# Design review: a minibinder for a short-chain dehydrogenase/reductase

The starting design was a 64-residue, three-helix minibinder set against a mostly helical, hydrophobic patch on a short-chain dehydrogenase/reductase from leotiomyceta.

Starting design: SRFKDILKFLIFFFHNMKGIYSKEEIIDFLYDLLKDDSDFTKDDIEKLLDNSDEIVEEMEELFE

Target: MAPGLKSVLITGCSAGGIGGGLAEAFHEKGYHVFATARTPSKISQSLAEAPNVTVLTLDVLSSELIAAAVESVTKVTGGKLDVLVNNSGTMMVMPALDSSIEEGKRLFDTNYWAVLAMIQAFAPLLIEAKGCIVNNTSVSGVVPFGAFGSIYNSSKAAALLGSESWRLELAPLGVRTITLVTAAVKSNVFTNLKPTKIPENSYYYGIKGYIEELCDGRLQASGITSKQFGVKVVREVEKGRTGKYWVGGGAVSARYAIWLLPESMMDRLLAFLFPFAKLLQTYVKSKE

Backbone model:
């Protein structure tokens, strides 16, 4: 590693996703980037071949791969990490009544427990560097945007509150934390993450077409690009931000909707944006 | 009043979603949302939507 470079490790750096944009933005700002993915060949070739980039295989659910990543970072940096970006995550769209509890537990393993496991493993390196943790959470962890996301929303809420709690614990150790409250970002990652299949015995079967289309990227259409997102995040890291940062398309609107709207009006707004109840009632009535 | 501020915010919110919802859908929703708490008519709401650029500028200054 060239002398005087700051270092960053980013989980989930597949090309076309948020992590790829983050990696590019940090690299352009002069960081040594540890670009990580479960499948390193999915990291963009231009990033992987760039100077001051180290590509690592990392599954955040594997304690062995996490330990190997700590070892690799230690070897390159001499025992410091300036920035840890916990960006890996998965999504689930399924009615709560049709959801697998075990799949929900696995979603929490990725979106919540793995974030804490990464922090625990890298804490010595972060403390030595007086570094910064960036945890990518979601507006869906604050308000249930998007119908049928209860387990995903809950996992992002857990990560958000966990991140804020850990921020308070880590601050006296010299480690800052930025909790990203992420709204719409354009990404091709949603298209193949997990196909939603509504069971034939579901109470929601009559609207399965609506549910299946929820992952079509409509809300992300007003989103910023993953590179724009990365540039904004790097800027906040460099400024010394600590605490929440609302970022992405619609982030300002979501923040102020939560502040201004009475709960009943928020419910009616969500029902307007995601009108599954009306669709379901129309289906039920057509069968009488 | 609080409901005037809510209406201005929602016009700002829907300004960023033009093309997703028709003007009529937005007017009907806003009217129904506020009819128990305000005297805004559909015509009042339509006029505010048609002049939303001023509201957007005002809200952008307030939010930043």

The binder's first helix lay across target Ser253, Tyr256, Ala257, Met265 and several leucines. Its second helix met the surface around target Arg268, and its third reached target Val252 and Tyr256. All structures and binding effects were computed, not measured.

## 1. Ile6Pro + Phe13Val

In the first helix, Ile6 rested on target Leu261 and Met265, and Phe13 on target Ser253, Leu269 and Leu273. The variant was predicted to be a far looser binder than the starting design. It could not be placed reliably, plausibly because proline disrupted the helix, though Phe13Val may have contributed.

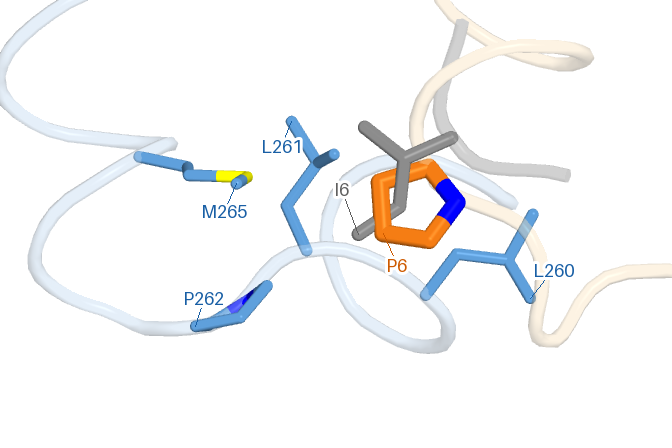
Ile6Pro, with the old side chain gray, the new one orange, and target Leu260, Leu261, Pro262 and Met265 blue. Here and below, any dashes link polar atoms that lie close in one sampled model; the discussion ignores those that don't recur across predictions.

## 2. Asn16His + Leu33Trp

First-helix Asn16 grazed target Ser253, while second-helix Leu33 lay against target Met265 and Arg268. The prediction flagged a possible affinity loss. No dependable binding arrangement emerged, and tryptophan may have been too bulky for the leucine's place.

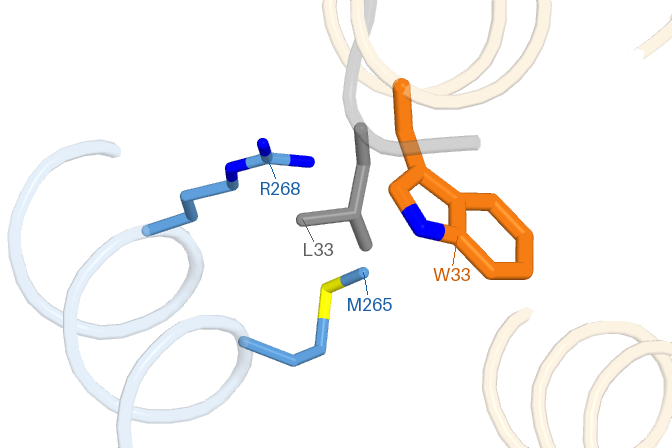
Leu33Trp beside target Met265 and Arg268.

## 3. Arg2Val + Phe13Asn + Tyr21Ile + Asp32Leu

Arg2 brushed target Leu260 and Pro262, Phe13 and loop residue Tyr21 both met target Leu273, and Asp32 formed a salt bridge with target Arg268. By the prediction, these mutations probably left the binder holding far less tightly. Its placement was uncertain, perhaps because a charge pair and hydrophobic packing were removed together.

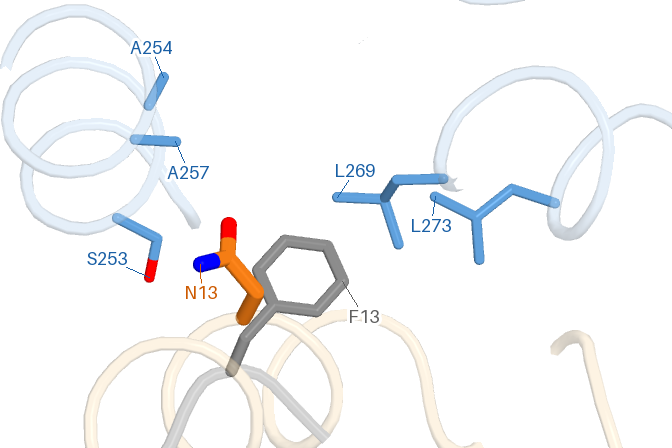
Phe13Asn near target Ser253, Leu269 and Leu273.

## 4. Arg2Val + Phe14Val + Asp32Tyr

This variant replaced Arg2 near target Leu260, first-helix Phe14 on target Leu269 and Phe272, and Asp32 opposite target Arg268. The predicted call was sharply reduced binding. The complex was poorly defined, with the missing salt bridge and the smaller side chain at 14 both possible causes.

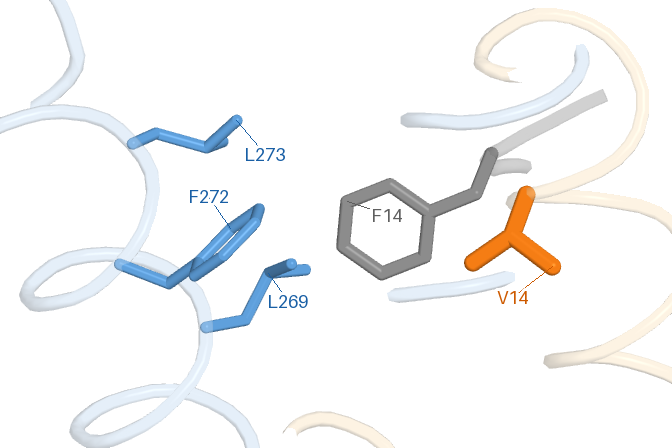
Phe14Val with target Leu269, Phe272 and Leu273.

## 5. Phe3Tyr + Asp5Ala + Phe63Leu

Phe3 touched target Met265, Asp5 had no lasting partner, and third-helix Phe63 covered target Val252 and Tyr256. When the mutations were modeled, the complex was about as stable as before, and the starting design remained the running best. Tyr3 and Leu63 kept the old contacts, while Ala5 skimmed target Leu260. Position 63 apparently did not require a ring.

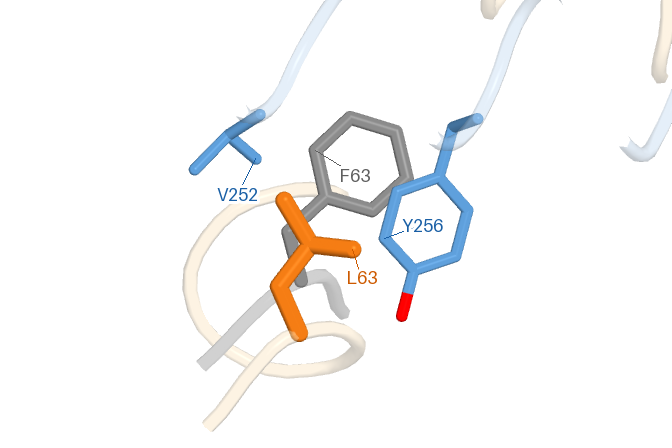
Phe63Leu beside target Val252 and Tyr256.

## 6. Arg2Ala + Ile6Leu

Arg2 lay at the fringe by target Leu260 and Pro262, and Ile6 sat on target Leu261 and Met265. Given these mutations, the model expected greatly diminished binding. It found no reliable fit. Since leucine preserves hydrophobicity, either isoleucine's shape or the arginine may have mattered.

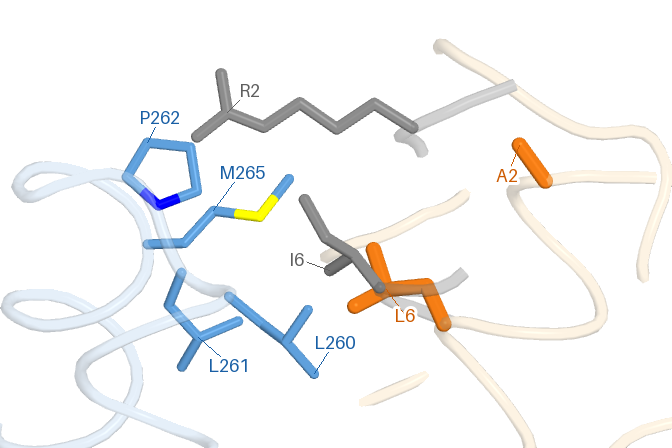
Ile6Leu + Arg2Ala near target Leu260, Leu261, Pro262 and Met265.

## 7. Asn16Glu

Asn16 made only glancing contact with target Ser253. Changing it alone gave a binder predicted to be tighter, which became the running best. Glu16 had no persistent target partner. Elsewhere, Ile6 gained target Leu260 and Phe9 gained target Leu261, while Phe3 and Met17 lost packing. This suggested a small shift of the helix, but the contacts did not clearly explain the gain.

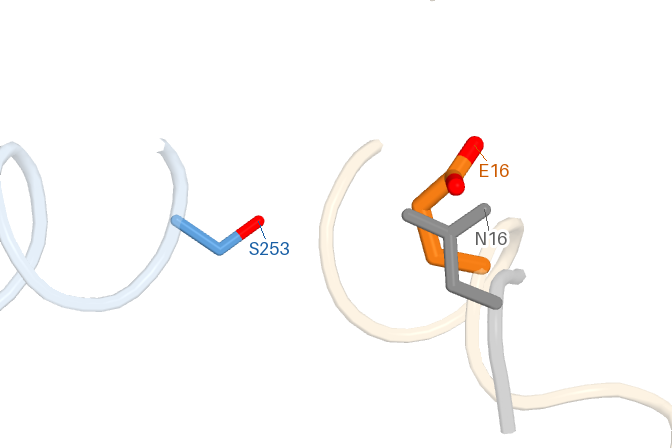
Asn16Glu with target Ser253.

## 8. Asp5Leu + Phe63Met

Asp5 now brushed target Leu260, and Phe63 still covered target Val252 and Tyr256. The prediction flagged a possible affinity gain, and both mutations were carried forward. Leu5 settled against target Trp259 and Leu260, while Met63 retained the phenylalanine's partners. Replacing a charge beside hydrophobic residues plausibly helped, although neither mutation was tested alone.

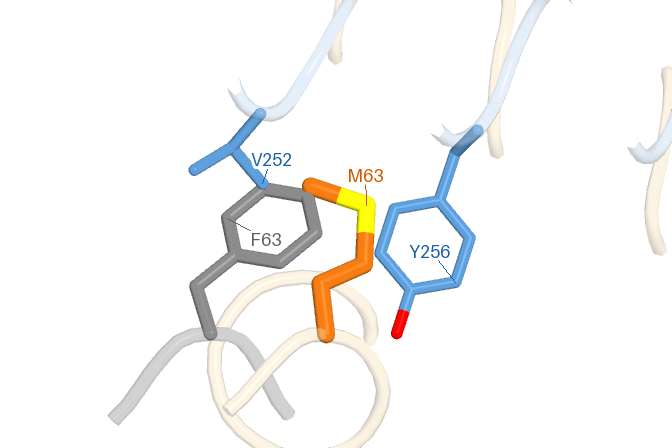
Phe63Met beside target Val252 and Tyr256.

## 9. Arg2Pro + Leu5Ala + Phe14Leu + Leu33Pro

Arg2 hydrogen-bonded to the backbone of target Leu260. Leu5 met target Trp259 and Leu260, Phe14 met target Leu269 and Phe272, and Leu33 met target Met265 and Arg268. As modeled, the variant probably bound much less tightly. No trustworthy placement was found. Prolines in two helices, together with smaller hydrophobic side chains, may have undermined both fold and packing.

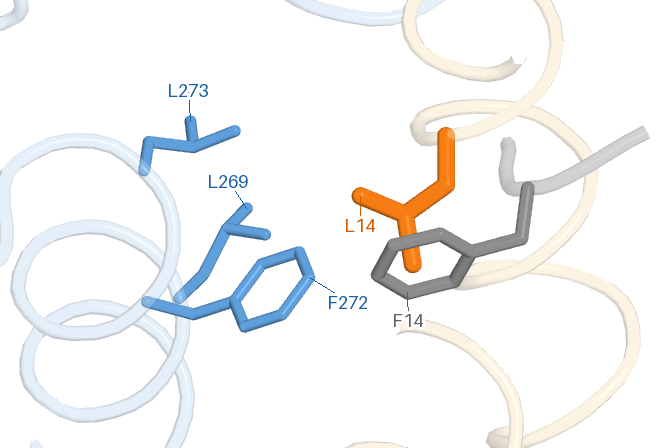
Phe14Leu near target Leu269, Phe272 and Leu273.

## 10. Phe13Ile + Met17Leu + Glu64Gln

Phe13 spanned target Ser253, Leu269 and Leu273, Met17 grazed target Leu273, and terminal Glu64 had no regular contact. The predicted call was enhanced binding, and all three mutations were kept.

Ile13 only skimmed target Ser253, and Leu17 and Gln64 behaved like their predecessors. However, Leu10 replaced Phe14 on target Leu269, Arg2 gained target Pro262, and Leu62 gained target Tyr256. A smaller residue at 13 may have let the binder settle differently.

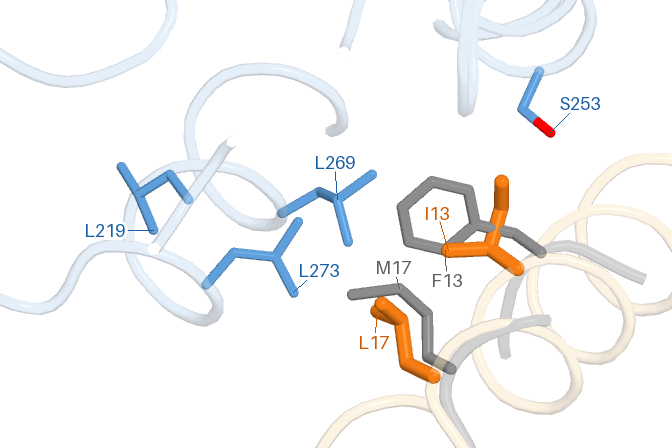
Phe13Ile + Met17Leu with target Ser253, Leu269 and Leu273.

## 11. Phe9Leu + Ile20Met + Ser52Glu + Leu62Phe

First-helix Phe9 lay on target Ser253, Tyr256, Ala257 and Leu260, and third-helix Leu62 on target Tyr256. Ile20 and Ser52 had no stable target contacts. When modeled, the mutations stabilized the complex, making this the running best.

Leu9 kept all the old partners except target Leu260, Phe62 met target Tyr256, and Met20 and Glu52 stayed unengaged. Exchanging aromatic and aliphatic side chains around that tyrosine may have improved the fit.

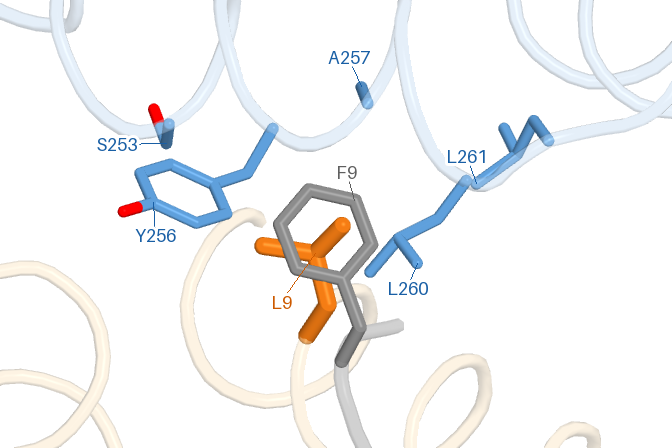
Phe9Leu among target Ser253, Tyr256, Ala257 and Leu260.

## 12. Glu16Asp + Leu33Ile

Glu16 by now hydrogen-bonded to target Ser253, while Leu33 rested on target Met265 and Arg268. Given this pair, the model expected diminished binding. Asp16 only grazed the serine, and Ile33 kept both partners. Aspartate was perhaps too short for the hydrogen bond, though isoleucine's branching could also have carried a cost.

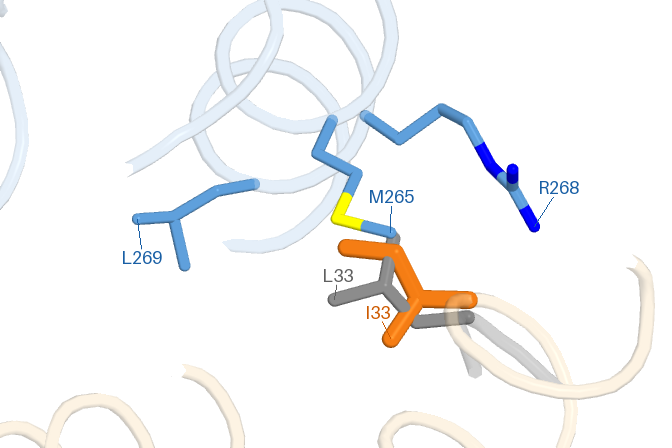
Leu33Ile near target Met265, Arg268 and Leu269.

## 13. Arg2Tyr + Asp32Met + Met63Arg

Arg2 lightly touched target Leu260, Asp32 paired with target Arg268, and Met63 covered target Val252 and Tyr256. The resulting binder was predicted to be far looser than the running best.

Tyr2 hydrogen-bonded to the backbone of target Leu260. Met32 kept a backbone hydrogen bond but lost the salt bridge, and Arg63 lost target Tyr256. Removing a charge pair while putting a charge on a hydrophobic surface was a likely cause.

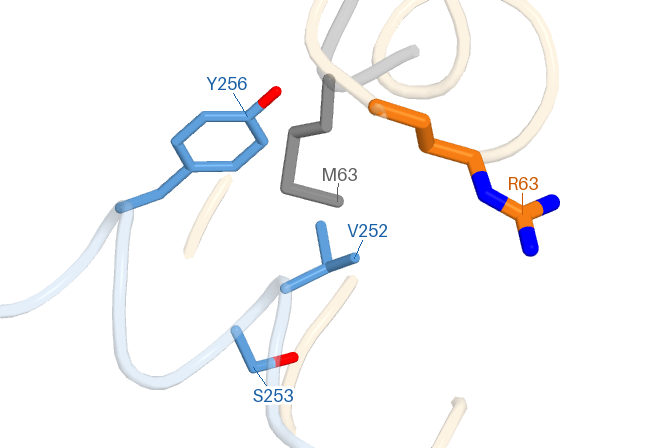
Met63Arg beside target Val252, Ser253 and Tyr256.

## 14. Phe12Leu + Ile13Arg

Both first-helix residues leaned on target Ser253. The prediction flagged a possible large affinity loss. Leu12 scarcely reached that serine, and Arg13 only brushed it and target Gly250. A long, charged side chain probably suited this largely nonpolar interface poorly, and losing the neighboring ring may have added to the cost.

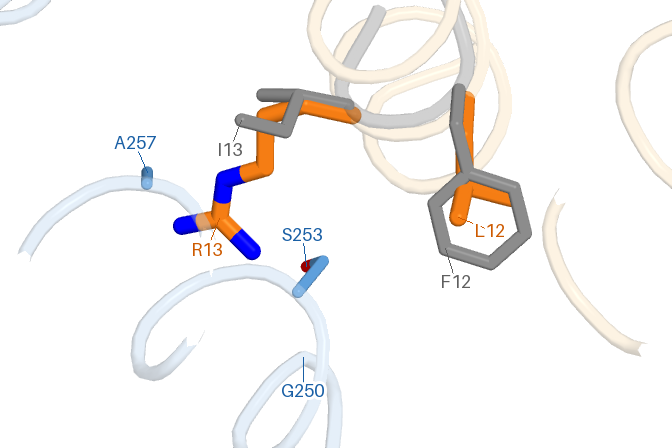
Ile13Arg + Phe12Leu near target Gly250, Ser253 and Ala257.

## 15. Leu34Ile

Second-helix Leu34 rested against target Met265. By the prediction, this mutation probably left the binder holding less tightly, and it was not kept. Ile34 made only faint contact with the methionine, suggesting that branching nearer the backbone drew bulk away from the target.

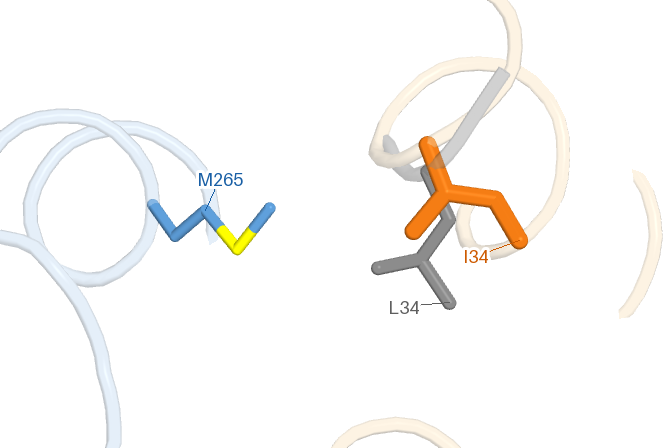
Leu34Ile with target Met265.

## What the target wants from a binder

Variant 11 was the best overall and was predicted to bind far better than the start. It carried Asp5Leu + Phe9Leu + Phe13Ile + Asn16Glu + Met17Leu + Ile20Met + Ser52Glu + Leu62Phe + Phe63Met + Glu64Gln.

Final design: SRFKLILKLLIFIFHELKGMYSKEEIIDFLYDLLKDDSDFTKDDIEKLLDNEDEIVEEMEEFMQ

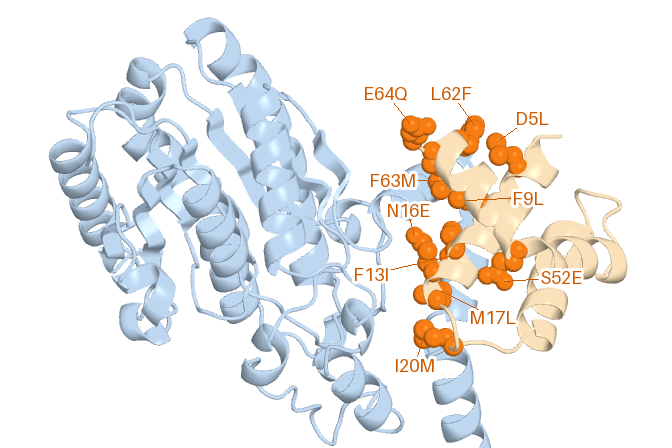
The final complex, with the target pale blue, the binder pale orange, and side chains differing from the start as orange spheres.

The predictions favored a largely aliphatic face on the binder's first helix: Leu5 and Ile6 around target Leu260, Leu9 and Ile13 near target Ser253, and Leu10 on target Leu269. Aromatic Phe14, Tyr21 and Phe29 gathered around target Phe272. Leu33 and Leu34 covered target Met265, and hydrophobic Phe62 and Met63 covered target Tyr256. Two acidic residues complemented this packing, Asp32 opposite target Arg268 and Glu16 near target Ser253.

The predictions disfavored variants with helical prolines, polar or charged residues at 13, arginine at 63, or replacements of Arg2, Ile6, Phe14, Asp32 or Leu33. Those mutations came in combination, so their individual costs remained uncertain. The most direct evidence favored glutamate over asparagine at 16, and leucine over isoleucine at 34.